# A minibinder at the tyrosine loop of a DinB family protein

A tyrosine set among prolines marked the binding site on this target, a DinB family protein from a Calditrichota bacterium. Its ring offered a broad surface for contact, and its hydroxyl could form hydrogen bonds. A 64-residue helical minibinder was edited against this site, each design being compared with the best so far, the incumbent. All structures, and all verdicts on whether binding rose, fell or held steady, came from computation rather than measurement.

Target sequence: MNVLIEQAQHVFSDFENISKRLPDAISQLNKGDRFRQVHDILTVLVIVQEEVVELRLNKILRAEHPYLPPIDINSLIEIRRTKNASIQELTDEFLNQRKSFLKLLGNLSPETWERTGFHEVEGHLTFRELVRRMNEKDGALVRKLDDLISQSAAT

Starting binder: MIEEVLGRLERWSRSKVEEHVRHYGSVERAADAMVDALEDRGMPPEYRERYKRAIARKLRERLR

Predicted starting complex, target first:
């Protein structure tokens, strides 16, 4: 069993469980800084899905050694804020897109995990290393999301 | 868009430019890979050839 697949599935399962709690938590968060933080975390998760999964990982699967340009996260967050998407819209977008990608991961050959893209700073990056980094970033975001919602419940 | 890419190429070390071109096998292929990434991010298709030539020109300048 590939440890990186297990980690990605675990982070996704944690997010699914959190998403079931979000409707009640939203009613408690509508007036404050925690609502904005929850919205920002969901926004970043959607950005990771688009920039890392769709534009890097899926590109590596369908092209030979693609160039991987830098990601300007702050600009992408600002663009996403102009859409003014709801927490539910962001949650549904991430769930649908990431679920499809995770199904794909289970079917990849070991050779596919060693396919590379070229990053201007890092040089050659394997599919495997990009997934490892995705898991690390997603895990931190999901833990912070859980903390924000659990703080509300603890008081 | 293209200005950001050219600016980055200007700031790259010579060895990084050499590594990029060596990786793809030619200046033309390296430029093609970079413009392909711009296309993924919404570059209109009619700009592809002009932008590829601009990137290739910059890469050649950096290698001299």
């Amino acid at each position: 069993m590939n440890v990186l697949i297990e980690q990605a599935q675990h982070v996704f399962s944690d997010f699914e469980n959190i998403s079931k709690r979000l409707p009640d938590a939203i009613s408690q968060l509508n007036k404050g800084d925690r609502f904005r933080q929850v919205h920002d975390i969901l926004t970043v998760l959607v950005i990771v899905q688009e920039e890392v999964v769709e534009l890097r990982l899926n590109k590596i699967l369908r092209a030979e050694h693609p160039y991987l340009p830098p990601i300007d996260i702050n600009s992408l967050i600002e663009i996403r804020r102009t859409k003014n998407a709801s927490i539910q819209e962001l949650t549904d977008e991430f769930l649908n897109q990431r679920k499809s990608f995770l199904k794909l991961l289970g079917n990849l050959s070991p050779e596919t995990w060693e396919r590379t893209g070229f990053h201007e700073v890092e040089g050659h990056l394997t599919f495997r290393e990009l997934v490892r980094r995705m898991n690390e970033k997603d895990g931190a975001l999901v833990r912070k999301l859980d903390d924000l919602i659990s703080q509300s419940a603890a008081t | 868009m293209i200005e950001e890419v050219l600016g980055r190429l200007e700031r790259w070390s010579r060895s990084k430019v050499e590594e990029h071109v060596r990786h793809y096998g030619s200046v033309e292929r390296a430029a093609d890979a970079m413009v392909d990434a711009l296309e993924d991010r919404g570059m209109p298709p009619e700009y592809r050839e002009r932008y590829k030539r601009a990137i290739a020109r910059k890469l050649r300048e950096r290698l001299r």

That tyrosine, Tyr67, shared a loop with His65, Pro66, Pro69 and Pro70. Nearby, the target presented Phe118 and His124 on strands, Glu120 on another loop, and helical Glu51, Leu55 and Lys59. Initially, the binder's first helix reached Pro70 and Glu120, its second met Tyr67 and Phe118, and its third ran past Pro69 to Lys59.

## 1. Position 20

The edit p.His20Arg was disfavored by the calculation. Binder His20, in the second helix, had rested against target Tyr67, whereas the variant could not be placed reliably. A long, charged chain probably suited this aromatic surface less than a compact ring.

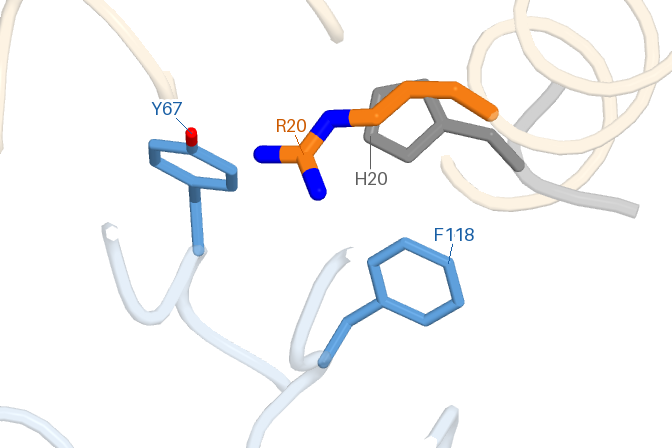
The edit p.His20Arg beside Tyr67 and Phe118, with the old side chain gray, the new one orange and target residues blue. Only one of the repeated predictions is pictured each time, with dashes for its possible hydrogen bonds; the text counts only contacts that most of the models share.

## 2. Positions 5, 19, 23 and 30

Together, p.Val5Ser, p.Glu19Gly, p.His23Val and p.Ala30Leu were predicted to be harmful. Binder Glu19 and His23 had both touched target Phe118, and His23 also met His65; the other two made no lasting contact. No dependable complex emerged, perhaps because glycine and valine favor helices poorly.

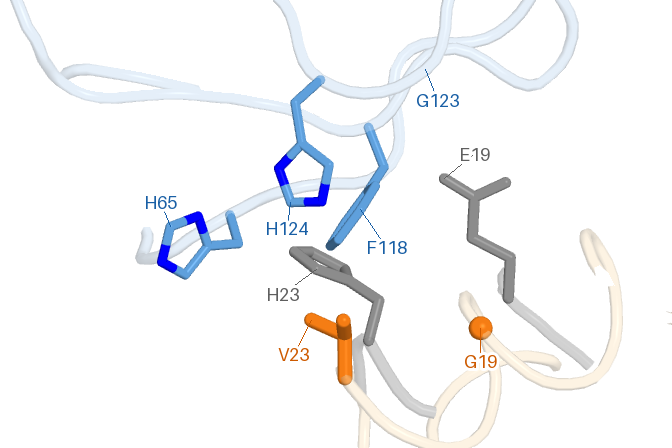
The edits p.His23Val and p.Glu19Gly near target His65, Phe118 and His124.

## 3. Positions 19, 20, 33 and 36

The calculation disfavored the combination of p.Glu19Leu, p.His20Phe, p.Ala33Gly and p.Asp36Gly. It altered the binder's contacts with target Phe118 and Tyr67 and removed the carboxylate paired with Lys59, leaving the binding mode uncertain. Two new glycines may also have loosened the third helix.

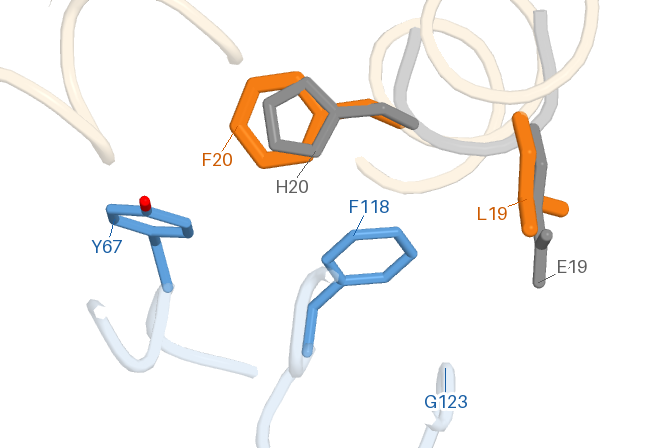
The edits p.His20Phe and p.Glu19Leu near target Tyr67 and Phe118.

## 4. Position 20

Alone, p.His20Phe was predicted to be helpful. Where histidine had met only target Tyr67, phenylalanine also reached Phe118, plausibly a good fit between two aromatic neighbors. Binder Arg8 gained a hydrogen bond to Tyr67. This design became the incumbent, suggesting that the accompanying edits had caused the setback in design 3.

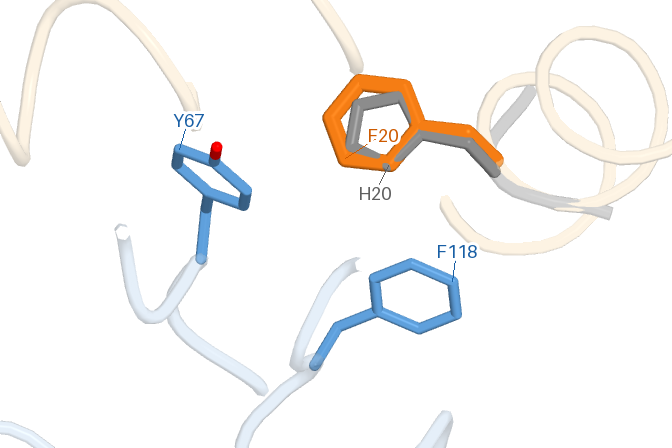
The edit p.His20Phe with target Tyr67 and Phe118.

## 5. Positions 5 and 32

The pair p.Val5Leu and p.Asp32Glu was favored by the calculation and carried forward. Neither position engaged the target steadily, before or after, and binder Arg41 lost its salt bridge to target Glu51. The contacts did not explain the gain, although both new residues generally favor helices more than those they replaced.

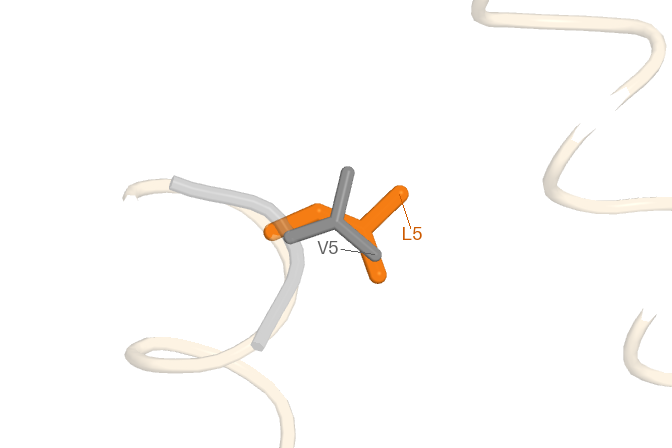
The edit p.Val5Leu, with no target residue close enough to be drawn.

## 6. Positions 8, 16, 19 and 20

A design combining p.Arg8Asn, p.Lys16Asp, p.Glu19Phe and p.Phe20Tyr was strongly disfavored. Binder Arg8 had formed a salt bridge with target Glu120, and Lys16 had hydrogen-bonded to that residue's backbone. The variant had no credible placement. Losing two positive charges and adding a negative one near Glu120 was a likely cause, though two contacts with Phe118 were edited too.

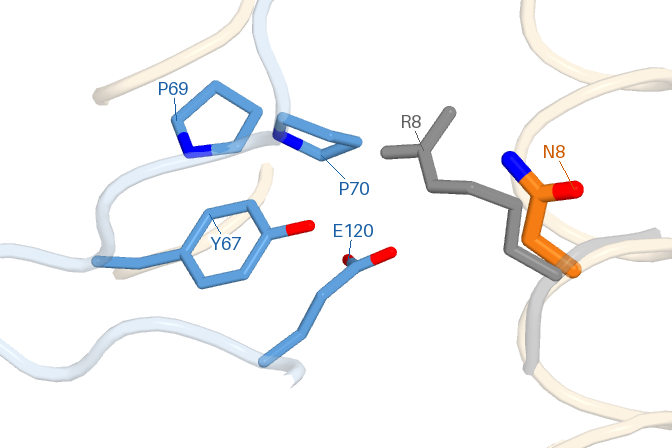
The edit p.Arg8Asn, overlaid on the earlier design's pose, near target Tyr67, Pro70 and Glu120.

## 7. Positions 23, 33, 37 and 40

The edits p.His23Arg, p.Ala33Phe, p.Ala37Asn and p.Asp40Ala were jointly predicted to be very harmful. Binder His23 had lain against target His65 and His124, the alanines near Tyr67, and Asp40 against Lys59. Crowding and the loss of a salt bridge could each explain why no convincing complex formed.

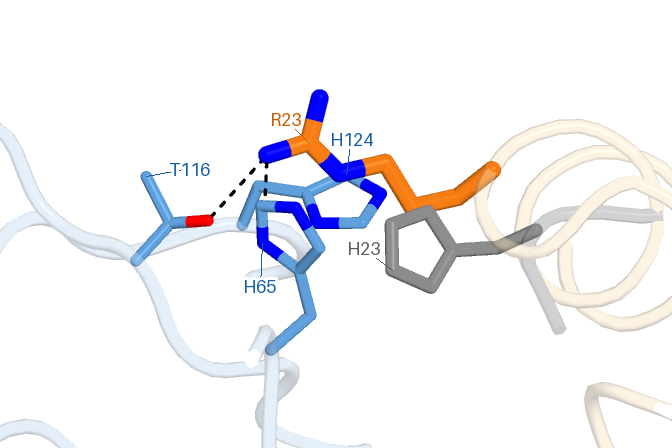
The edit p.His23Arg near target His65 and His124.

## 8. Positions 17 and 23

The calculation favored p.Val17Ala with p.His23Ala, and both entered the incumbent. Binder position 17 stayed out of the interface, while position 23 exchanged target His65 and His124 for Phe118. Binder Tyr24 gained a hydrogen bond to the Pro66 backbone, and Arg41 regained Glu51. The small methyl group may have let the helix settle closer, though neither edit was tested alone.

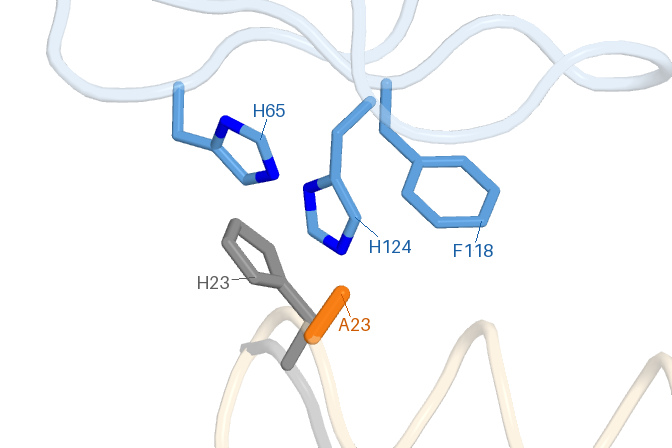
The edit p.His23Ala with target His65, Phe118 and His124.

## 9. Positions 34 and 41

Pairing p.Met34Leu with p.Arg41Leu was heavily disfavored. In the third helix, Leu34 still met target Tyr67, but Leu41 kept none of arginine's contacts with Glu51, Leu55 and Pro69. Leucine apparently lacked the reach. Binder Arg8 also lost its close packing with Glu120.

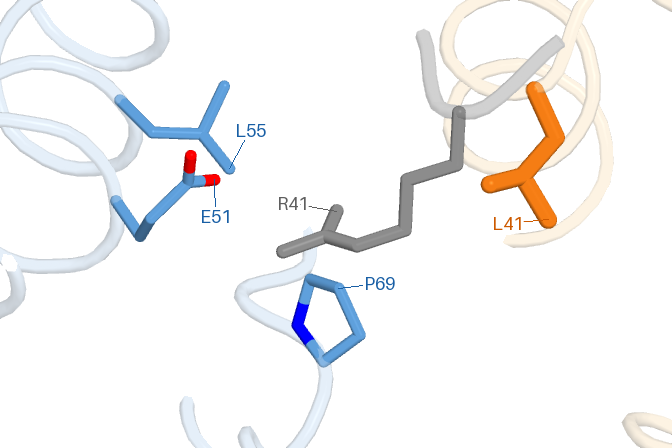
The edit p.Arg41Leu near target Glu51, Leu55 and Pro69.

## 10. Position 34

By itself, p.Met34Leu was predicted to be harmful. Contact with target Tyr67 persisted, but binder Arg8 and Arg41 no longer nestled against Glu120 and Leu55, respectively. Branched leucine may have seated the binder differently from flexible methionine. The larger loss in design 9 implicated p.Arg41Leu as an additional cost.

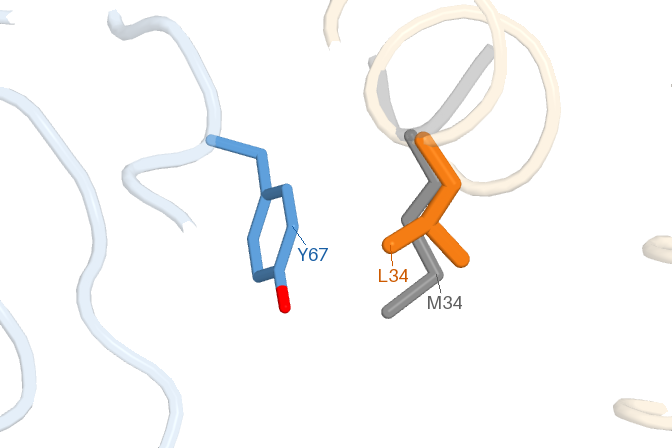
The edit p.Met34Leu beside target Tyr67.

## 11. Positions 9, 20, 22 and 43

The set p.Leu9Ile, p.Phe20His, p.Arg22Glu and p.Met43Ala was favored and became the incumbent. Only binder position 20 touched the target: the restored histidine kept Tyr67 and Phe118 and added Glu120, a plausible partner for a polar ring. Binder Tyr24 gained packing with Tyr67, while Glu19 left Phe118 and Arg41 lost Glu51. With several edits at once, histidine could not be credited over phenylalanine.

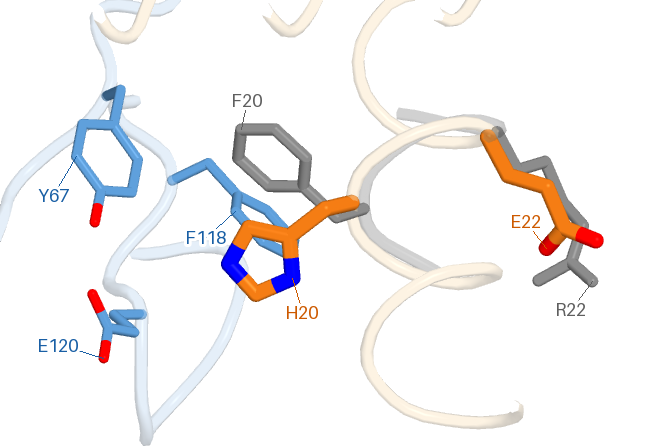
The edits p.Phe20His and p.Arg22Glu, shown with target Tyr67, Phe118 and Glu120.

## 12. Position 33

The calculation disfavored p.Ala33Leu. Alanine had grazed target Tyr67, and leucine added only a glancing contact with His65. Meanwhile, binder Tyr24 lost its packing with His65 and its hydrogen bonds to the His65 and Pro66 backbones. The extra bulk seemingly displaced it, and a restored Arg41 salt bridge to Glu51 did not compensate.

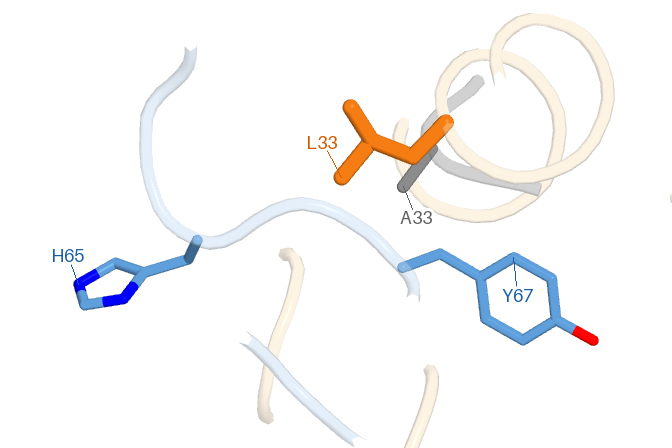
The edit p.Ala33Leu near target His65 and Tyr67.

## 13. Positions 8 and 40

Together, p.Arg8Leu and p.Asp40Ser were predicted to be severely harmful. They removed the binder's salt bridges to target Glu120 and Lys59, along with its Arg8 hydrogen bond to Tyr67. The binder's position became uncertain, consistent with a need for at least one of these charged anchors.

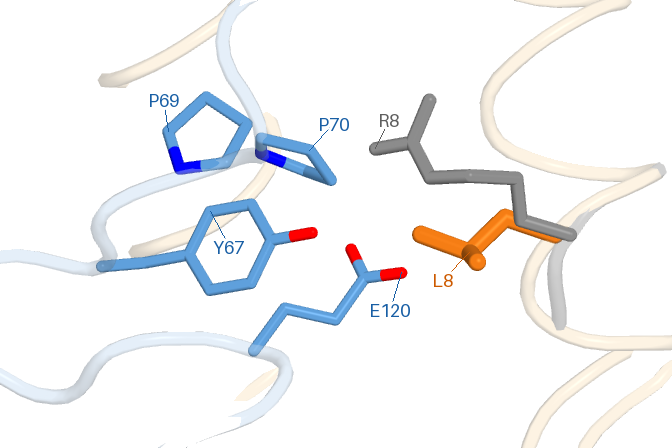
The edit p.Arg8Leu, overlaid on the earlier design's pose, near target Tyr67, Pro70 and Glu120.

## 14. Positions 16, 23, 24 and 37

The combination of p.Lys16Ser, p.Ala23Gln, p.Tyr24Phe and p.Ala37Leu was strongly disfavored. Binder Tyr24 had hydrogen-bonded to the target backbone from His65 to Tyr67, which a phenylalanine side chain cannot do. Two closely fitted alanines also grew, and the lysine touching Glu120 was shortened. Any of these might explain the lack of a trustworthy model.

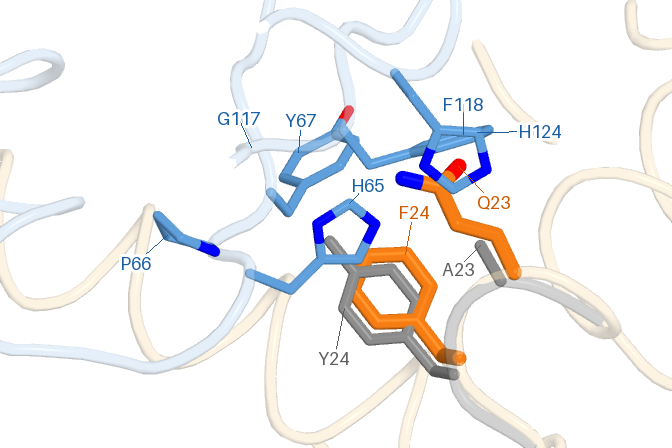
The edits p.Tyr24Phe and p.Ala23Gln, overlaid on the earlier design's pose, near target His65, Pro66, Tyr67 and Phe118.

## 15. Position 23

The single edit p.Ala23Gly was predicted to be very harmful. Alanine had sat against target Phe118, whereas glycine only brushed it and His65. Binder Lys16 and His20 both lost contact with Glu120. The methyl group probably filled a small space and steadied the second helix.

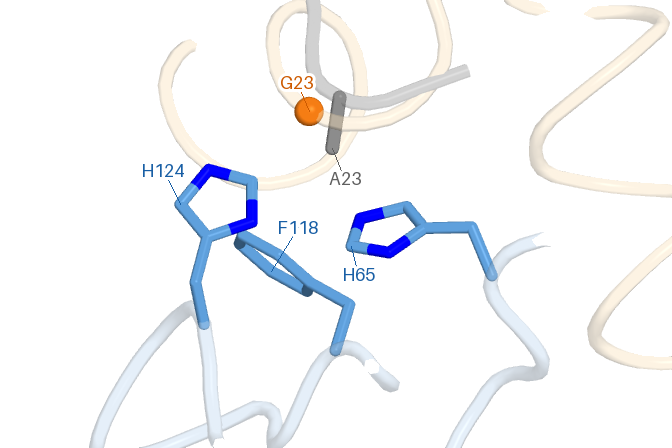
The edit p.Ala23Gly near target His65, Phe118 and His124.

## 16. Positions 20, 23, 40 and 41

The calculation strongly disfavored p.His20Lys, p.Ala23Val, p.Asp40Glu and p.Arg41Val in combination. The binder lost its ring beside target Tyr67 and its long side chain over Leu55 and Pro69, while the residues facing Phe118 and Lys59 grew. No reliable arrangement was found, and no single cause could be isolated.

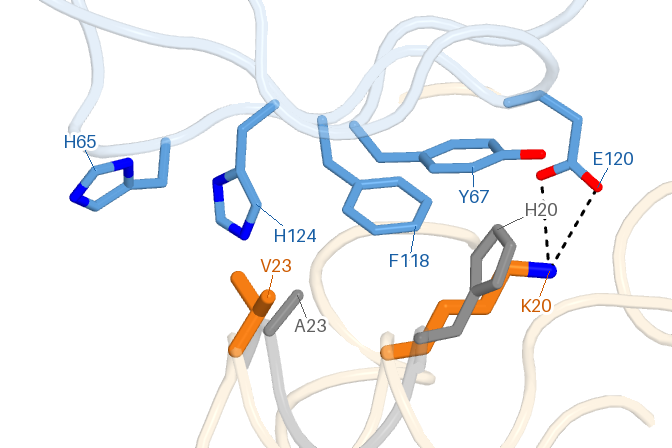
The edits p.His20Lys and p.Ala23Val near target Tyr67, Phe118 and Glu120.

## 17. Positions 37 and 41

The pair p.Ala37Lys and p.Arg41Phe was heavily disfavored. Binder Ala37 had fitted against target Tyr67 and Pro69, with Arg41 lying over Leu55 and Pro69. The variant could not be positioned with confidence, perhaps because lysine and a rigid ring overcrowded the loop.

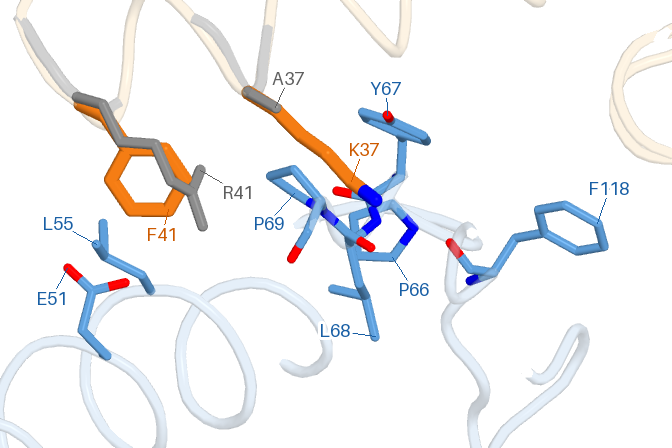
The edits p.Arg41Phe and p.Ala37Lys, overlaid on the earlier design's pose, near target Leu55, Tyr67 and Pro69.

## The resulting binder

Design 11 was the best overall, strongly favored over the start and with a confidently predicted interface. It carried p.Val5Leu, p.Leu9Ile, p.Val17Ala, p.Arg22Glu, p.His23Ala, p.Asp32Glu and p.Met43Ala. Of these positions, only 23 contacted the target.

Final binder: MIEELLGRIERWSRSKAEEHVEAYGSVERAAEAMVDALEDRGAPPEYRERYKRAIARKLRERLR

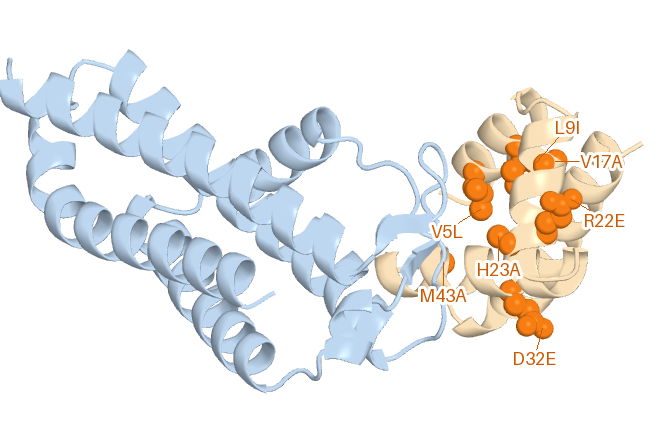
The final complex, with the target pale blue, the binder pale orange and side chains that differ from the start as orange spheres.

## What the target preferred

The predictions favored a binder that enclosed target Tyr67 and Phe118. That meant a histidine or phenylalanine ring at binder position 20, alanine at 23, flexible methionine at 34, and small residues at 33 and 37. Tyr24 supplied both an aromatic face and hydrogen bonds to the loop backbone.

Around this center, the favored designs kept complementary charges: binder Arg8 paired with target Glu120, which Trp12 and Lys16 also touched, and Asp40 paired with Lys59. Arg41 seemed valuable for its reach across Leu55 and Pro69, since its salt bridge to Glu51 disappeared in two favored designs. Support for positions 8, 16, 24, 37 and 40 came only from contacts and combined edits, and Trp12 was never varied.

The predictions argued against arginine at 20, glycine at 23, leucine at 33, 34 or 41, and removal of the flanking charges. Binder Glu4 remained close to the like charge of target Asp72, a possible repulsion left untested.